A binder for this site has to satisfy several kinds of chemistry at once. The target, a DinB-like domain-containing protein, offers positive charge at Lys33, Arg40 and Lys46, negative charge at Asp39 and Glu84, and greasy side chains at Leu34, Val41 and Leu87, with His36, His77 and several threonines in between. Which side chain should face which neighbour?

The binder is a 94-residue minibinder whose helices 1, 2 and 3 supply the contacts. Everything that follows, complexes and verdicts alike, is computed from a model's own judgement of the interface; nothing is measured.

Target sequence: MTDTAPRTPADAVTAMVDHVLTLAATWPNWDGKLAHVDDRVYTPHKAIRRVADHLIDHLAELEARLAGEEPRPDHWHASTVTTEADLAPFTPQDFDEARSRLTRLARIWANRLDALSDDQLDDSPGEGWSFRELAHHLEGSTYYADAVGDLS

Starting binder sequence: SEEALERLKALGAELMEMRSEMRRLKREGRYDEYEEAFKRFSVKAVEYIEILLALGDLSPRARERLESALEEHSGFIKIYAKIRARRARSSSSQ

The starting design is the first parent. A mutant takes over as the parent only when its predicted binding improves.

Problem: Take Arg19 to Tyr on helix 1 together with Lys82 to Met on helix 3. Where does this double mutant land relative to the parent?

Solution: Far below it, by prediction. In the parent, Arg19 forms a salt bridge with the target's Asp39, while Lys82 packs against Glu84 and pairs with its charge. The mutant's interface is not modelled reliably. Neither Tyr nor Met can replace a positive charge, which may be the trouble, but the two mutations are not separated.

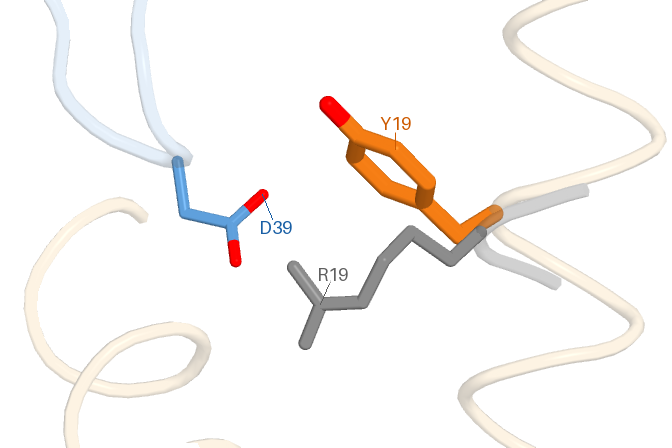
Arg19 to Tyr, laid onto the parent's pose, with the old side chain in gray, the new one in orange and the target's Asp39 in blue. Throughout, dashed lines are the polar contacts of just the one model drawn; only those that persist from model to model count as bonds in the text.

Problem: Now take Gly75 to Ser and Arg89 to Ser, both on helix 3. In which direction does predicted affinity shift?

Solution: Neither; affinity is likely unchanged, and the parent stays. Gly75 only grazes the target's Val81 and Thr82, whereas Ser75 packs on Val81 and its side chain hydrogen-bonds to the backbone of Thr82. Position 89 has no steady contact before or after. The contacts do not explain why the additions at Ser75 bring no predicted gain.

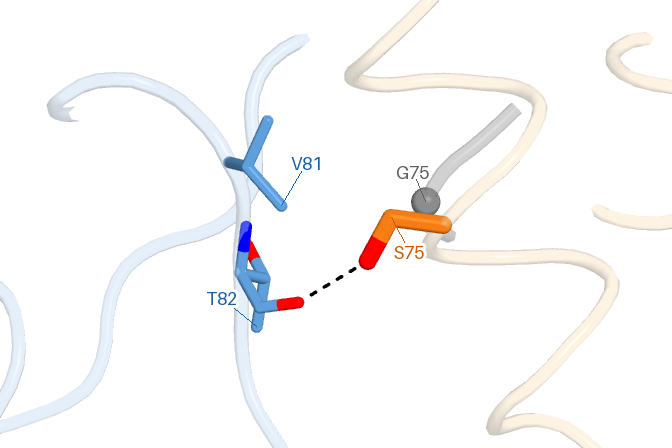
Gly75 to Ser beside the target's Val81 and Thr82.

Problem: Gly75 goes to Lys this time, and Arg86 to Gln, again on helix 3. Would you be so kind as to say whether this mutant binds more tightly or more loosely than the parent?

Solution: Much more loosely, the model predicts. Gly75 and Arg86 each touch the target only lightly in the parent, at Val81 and Thr82 and at Leu87 respectively, yet the mutant has no dependable pose. A long Lys may crowd a place where small Ser is tolerated, but Gln86 could equally be to blame.

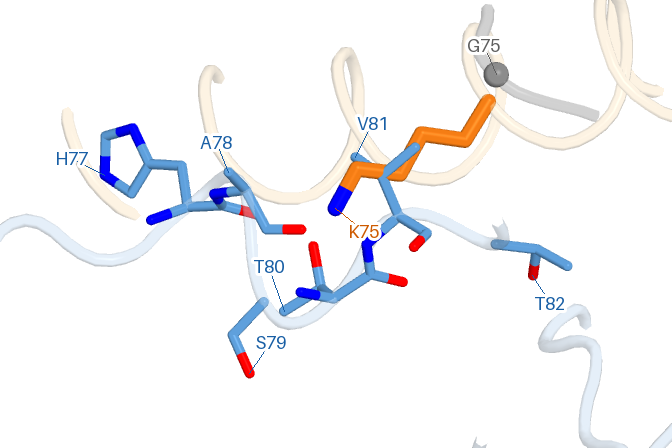
Gly75 to Lys, laid onto the parent's pose, near the target's His77, Thr80, Val81 and Thr82.

Problem: Consider Tyr34 to Gly on helix 2 with Glu71 to Asp on helix 3. Would you kindly say whether this is a gain or a loss for binding?

Solution: Seemingly a gain, a clear one in the predictions. Yet Tyr34's packing on the target's His36 disappears, and Asp71 merely brushes His77 and Val81 where Glu71 packs on His77. Phe76 also lets go of His36. In exchange, Arg19 packs on Asp39 and Glu72 on Thr80, which perhaps compensates. Neither mutation can claim the credit alone. Both are carried forward in the new parent.

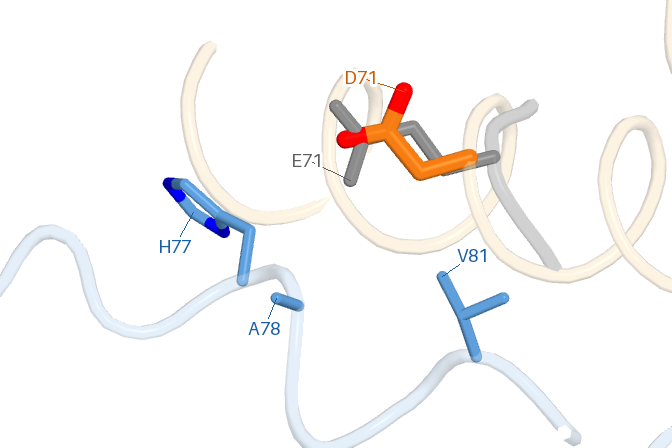
Glu71 to Asp near the target's His77, Ala78 and Val81.

Problem: Phe38 to Tyr, on helix 2, adds a single hydroxyl. Where does the mutant land relative to the parent?

Solution: Below it, by prediction. Phe38 packs on the target's His36, Asp39, Arg40 and Val41. Tyr38 keeps all four neighbours and adds a side-chain hydrogen bond to the backbone of Asp39. The contact list therefore does not show the cost; perhaps the extra polarity sits poorly in this packed spot.

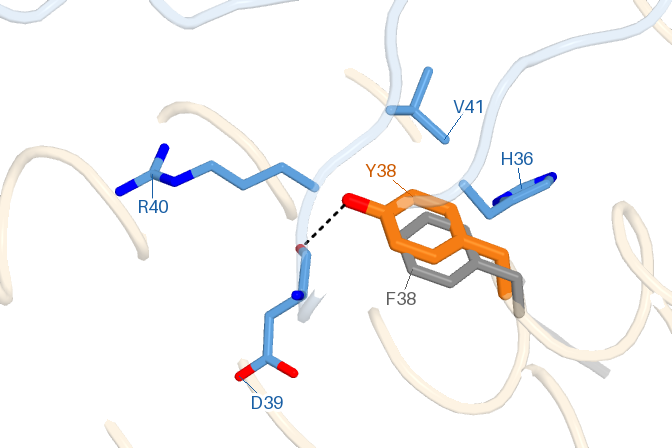
Phe38 to Tyr among the target's His36, Asp39, Arg40 and Val41.

Problem: On helix 3, Ser68 goes to Trp and Lys82 to Arg. Predict the direction in which affinity shifts.

Solution: Sharply downward, in the model's estimate. The parent's Ser68 packs on the target's His77 and hydrogen-bonds to Thr80, and Lys82 holds its salt bridge with Glu84. The mutant yields no trustworthy interface. Arg keeps the positive charge, so the bulk of Trp is a plausible culprit, though the pair leaves this unproven.

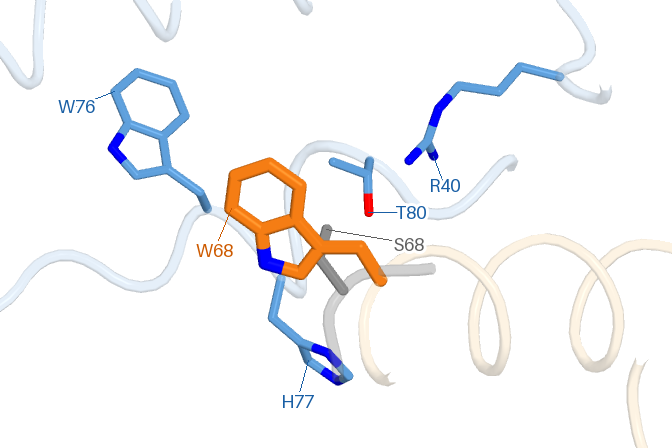
Ser68 to Trp near the target's Arg40, Trp76, His77 and Thr80.

Problem: Glu72 to Leu and Lys82 to Ala remove two charges from helix 3. Does this mutant bind more tightly or more loosely than the parent?

Solution: Far more loosely, by prediction. Glu72 packs on the target's Arg40 and Thr80 and forms a salt bridge with Lys46; Lys82 pairs with Glu84. The model cannot place the mutant's interface with any assurance. Leu and Ala cannot form salt bridges, which probably matters, but the share of each is unknown.

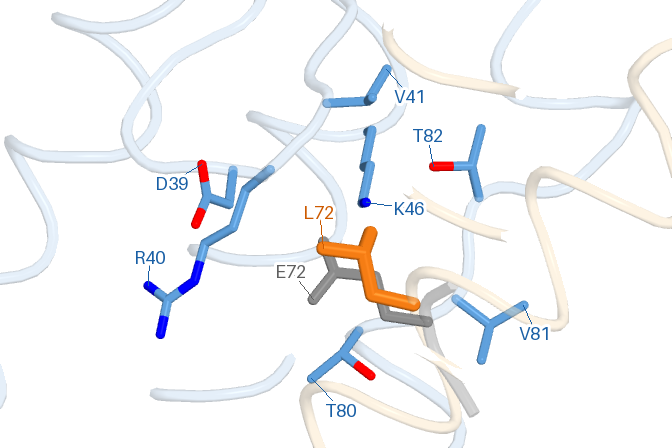
Glu72 to Leu, laid onto the parent's pose, near the target's Arg40, Lys46 and Thr80.

Problem: Ser68 becomes Gln and Arg86 becomes Val, both on helix 3. A gain or a loss, in your view?

Solution: Seemingly a loss, and a large one in the predictions. Gln68 packs on the target's His77 and Thr80 but gives up Ser68's hydrogen bond to Thr80. Arg86 packs on Leu87; Val86, perhaps too short to reach, has no steady contact. Glu72 also loses its salt bridge with Lys46, while Glu35's side chain gains a hydrogen bond to the backbone of Leu34. The two mutations remain entangled.

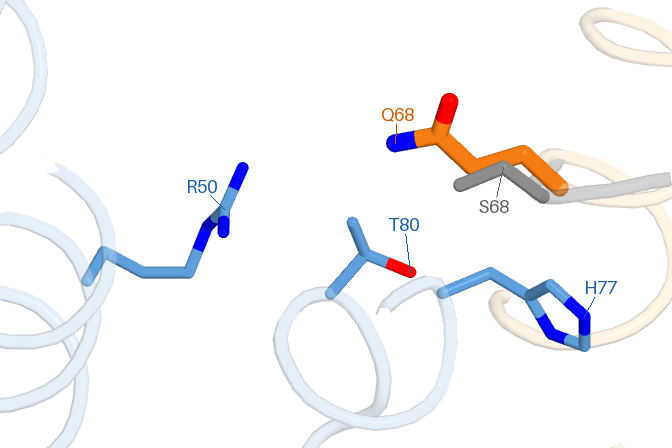
Ser68 to Gln near the target's Arg50, His77 and Thr80.

Problem: Glu72 to Leu returns, now beside Arg86 to Lys. Where does the mutant land?

Solution: Far below the parent, the model predicts, with no pose worth trusting. At stake are Glu72's packing on the target's Arg40 and Thr80, its salt bridge with Lys46, and Arg86's packing on Leu87. Leu72 cannot pair with Lys46, a likely handicap, but Lys86 is a second suspect even though it keeps its positive charge.

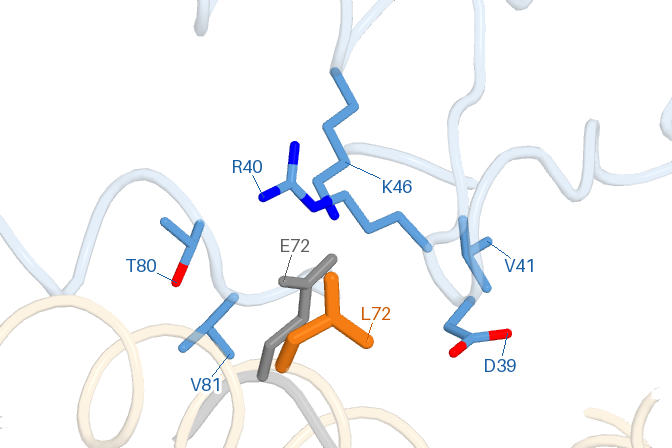
Glu72 to Leu, laid onto the parent's pose, near the target's Arg40, Val41, Lys46 and Thr80.

Problem: Tyr31 to Glu, on helix 2, puts an acid beside the target's Lys33. In which direction does affinity shift?

Solution: Downward; affinity likely drops. Tyr31 packs on Lys33, and its side chain hydrogen-bonds to the backbone of Leu34. Glu31 still packs on Lys33 and gains a salt bridge with it, but the bond to Leu34 is gone. The new charge pair apparently does not repay the loss of that bond and the aromatic ring.

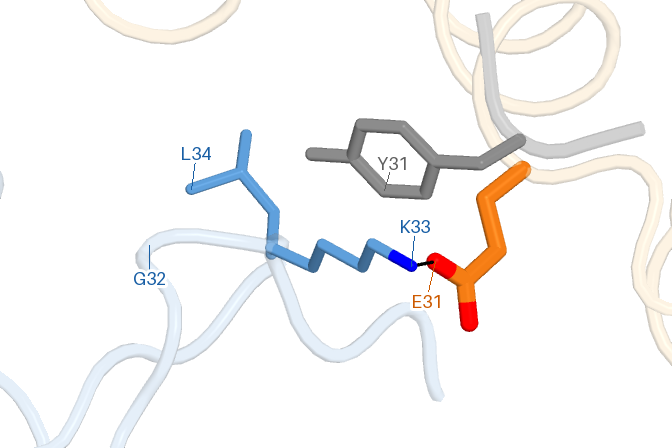
Tyr31 to Glu near the target's Gly32, Lys33 and Leu34.

Problem: What of Arg86 to Lys by itself? More tightly or more loosely than the parent?

Solution: Much more loosely, by prediction. Strangely, Lys86 still packs on the target's Leu87 and even gains a side-chain hydrogen bond to its backbone, so the contacts do not explain the fall. This mutation alone suffices for a large predicted loss, which leaves Leu72's part in the earlier pairing uncertain.

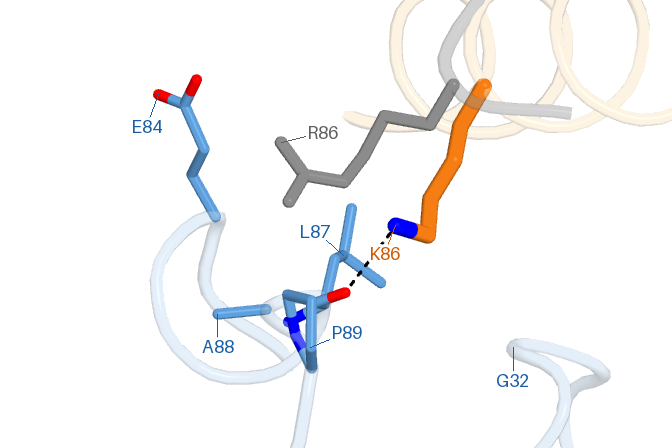
Arg86 to Lys near the target's Glu84, Leu87, Ala88 and Pro89.

Problem: Phe76 to Tyr, on helix 3, again adds a hydroxyl to an aromatic ring. A gain or a loss?

Solution: Seemingly a gain, a clear one by prediction. Phe76 packs on the target's Leu34 and Val41; Tyr76 keeps only Val41. Arg19 stops packing on Asp39, and Arg87 comes close to Lys33, which carries the same charge. On paper the contacts look poorer, so they do not account for the improvement. Tyr76 is carried forward, joining Gly34 and Asp71 in the new parent.

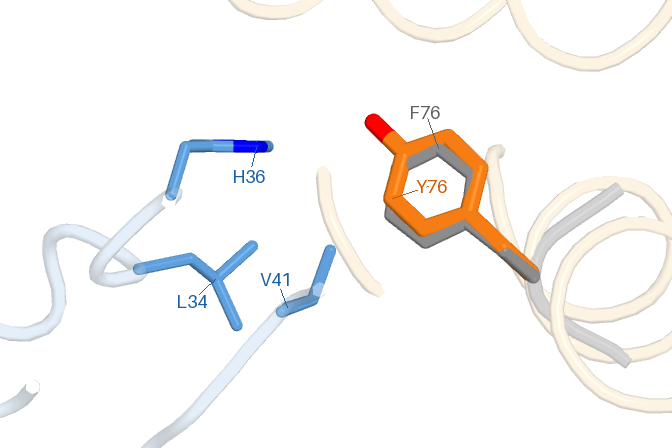
Phe76 to Tyr near the target's Leu34, His36 and Val41.

Problem: On helix 2, Glu35 goes to Ser and Phe38 to Tyr. Where does this pair land?

Solution: Far below the parent, in the model's view, and without a reliable pose. Glu35 packs on the target's Leu34 and His36 and hydrogen-bonds to His36; Phe38 packs on His36, Asp39 and Val41. Tyr38 alone is predicted to cost less in the previous parent, so the loss of Glu35's acid may add harm, though the change of parent blurs the comparison.

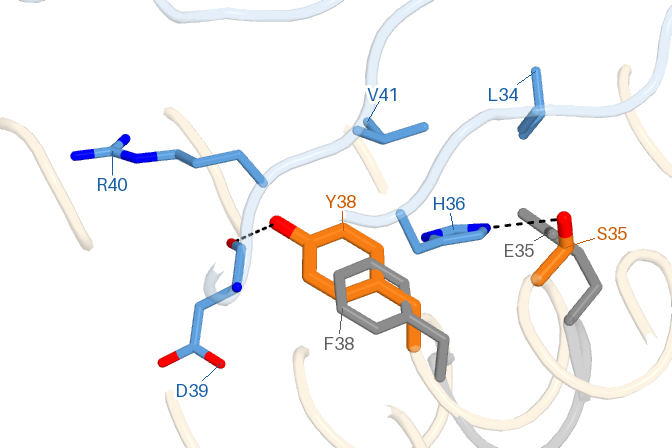
Glu35 to Ser and Phe38 to Tyr near the target's Leu34, His36, Asp39 and Val41.

Problem: Ile83 to Glu, on helix 3, swaps a greasy side chain for a charged one. Which way does affinity move?

Solution: Steeply downward, by prediction. Ile83 packs on the target's Leu34 and Leu87, and with Glu83 the model finds no convincing interface. A negative charge is probably a poor match for two leucines.

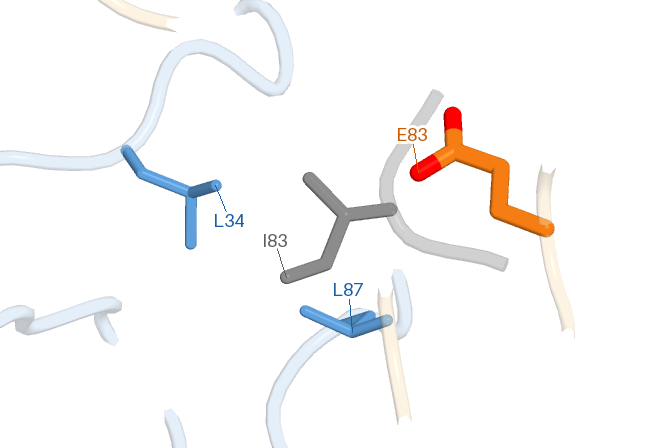
Ile83 to Glu, laid onto the parent's pose, near the target's Leu34 and Leu87.

Problem: Glu35 to Arg reverses a charge on helix 2. Is the mutant a tighter or a looser binder than the parent?

Solution: A far looser one, the model predicts. Glu35's packing on the target's Leu34 and His36, and its hydrogen bond to His36, have no dependable replacement. A positive side chain is likely unwelcome in a neighbourhood that includes Lys33.

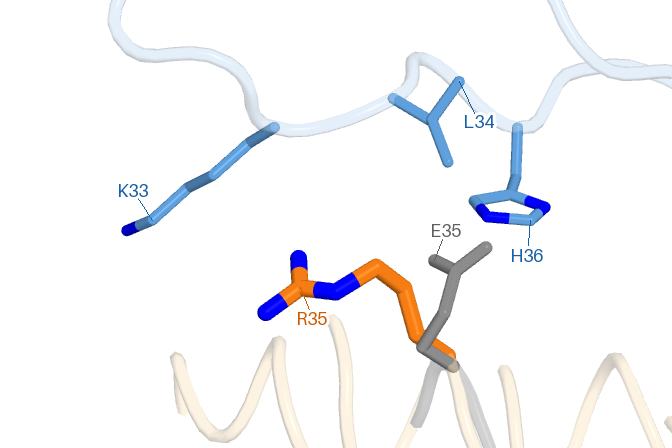
Glu35 to Arg, laid onto the parent's pose, near the target's Lys33, Leu34 and His36.

Problem: Glu35 to Asp keeps the acid but shortens it. A gain or a loss?

Solution: Seemingly neither; predicted binding is about the same, and the parent stays. Asp35 still packs on the target's Leu34 and hydrogen-bonds to His36, though it no longer packs on His36. Around it, Arg19 packs on Asp39, Phe38 on Arg40 and Ile79 on Leu87, while Tyr31 loses its bond to the backbone of Leu34 and Arg87 moves away from Lys33. Keeping the acid probably explains the tolerance.

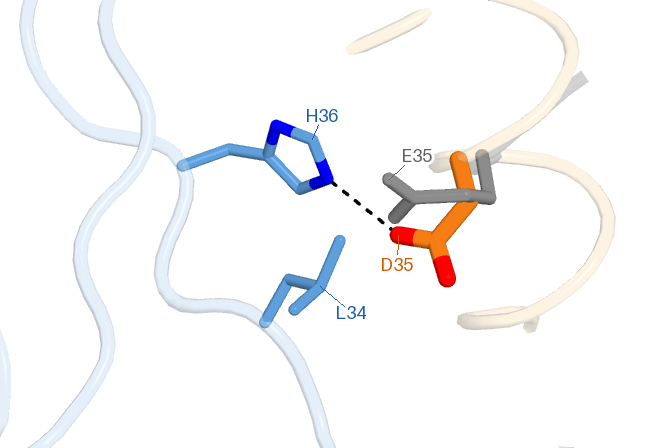
Glu35 to Asp near the target's Leu34 and His36.

Problem: Arg86 to His tries another basic side chain on helix 3. Where does it land?

Solution: Far below the parent, by prediction. Arg86's packing on the target's Leu87 gives way to an interface the model cannot settle. His is shorter and usually less charged than Arg, which may weaken its hold here.

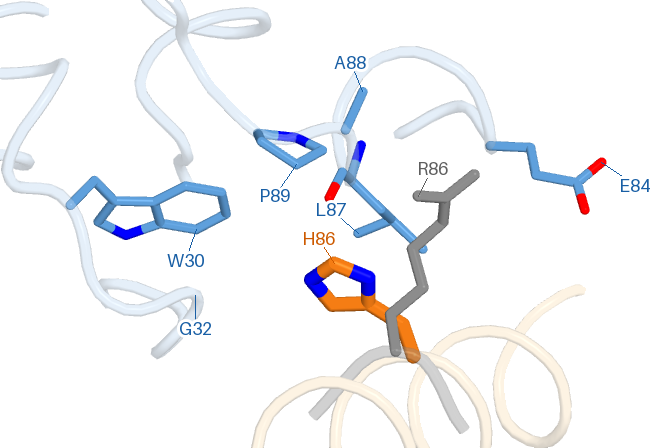
Arg86 to His near the target's Trp30, Glu84, Leu87 and Pro89.

Problem: And Arg86 to Glu, with the charge reversed? Predict the direction.

Solution: Strongly downward; affinity likely drops. The packing on the target's Leu87 is again lost from any trustworthy pose. A negative side chain in the neighbourhood of the target's Glu84 may well be repelled.

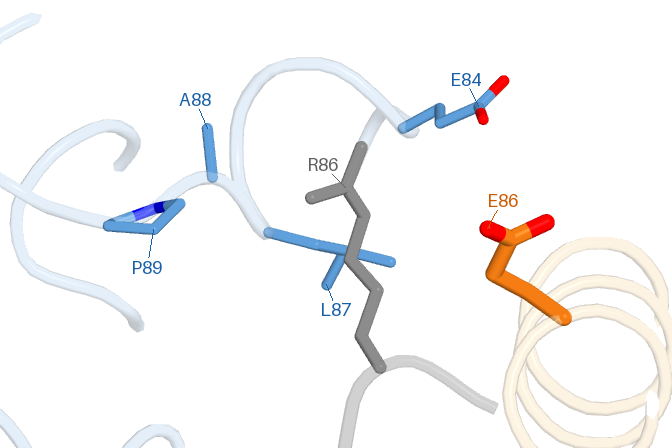
Arg86 to Glu, laid onto the parent's pose, near the target's Glu84, Leu87 and Pro89.

The best design overall is therefore the parent carrying Gly34, Asp71 and Tyr76, predicted to bind far better than the starting design.

Final binder sequence: SEEALERLKALGAELMEMRSEMRRLKREGRYDEGEEAFKRFSVKAVEYIEILLALGDLSPRARERLESALDEHSGYIKIYAKIRARRARSSSSQ

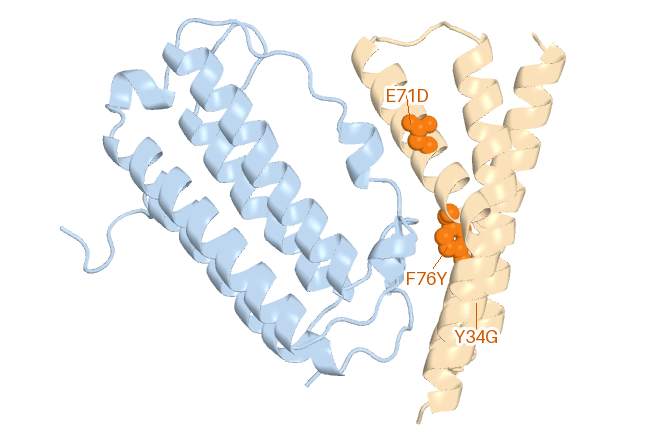
The whole final complex, target in pale blue and binder in pale orange, with the side chains that differ from the start shown as orange spheres.

What, then, does this target want from a binder? The predictions favor Arg at position 86, beside Leu87: Lys, His and Glu each bring a large expected loss on their own, even where Lys keeps the contact. They favor an acid at 35, facing Leu34 and His36, where Asp serves about as well as Glu but Arg does not. Position 83 wants a greasy side chain against Leu34 and Leu87, not a charge. Aromatic residues suit 31, 38 and 76, with Phe preferred at 38 and Tyr at 76, so one added hydroxyl can cut either way.

Other lessons are less certain, because mutations came together. Keeping Arg19 opposite Asp39, Glu72 opposite Lys46 and Arg40, and Lys82 opposite Glu84 looks prudent, as does a small Ser at 68. Position 75 appears to accept Gly or Ser, while Lys there is doubtful. Gly34 and Asp71 help as a pair, with their separate shares unknown. Above all, avoid placing a charge against the leucines or beside a like charge, and do not assume that an extra contact means tighter predicted binding.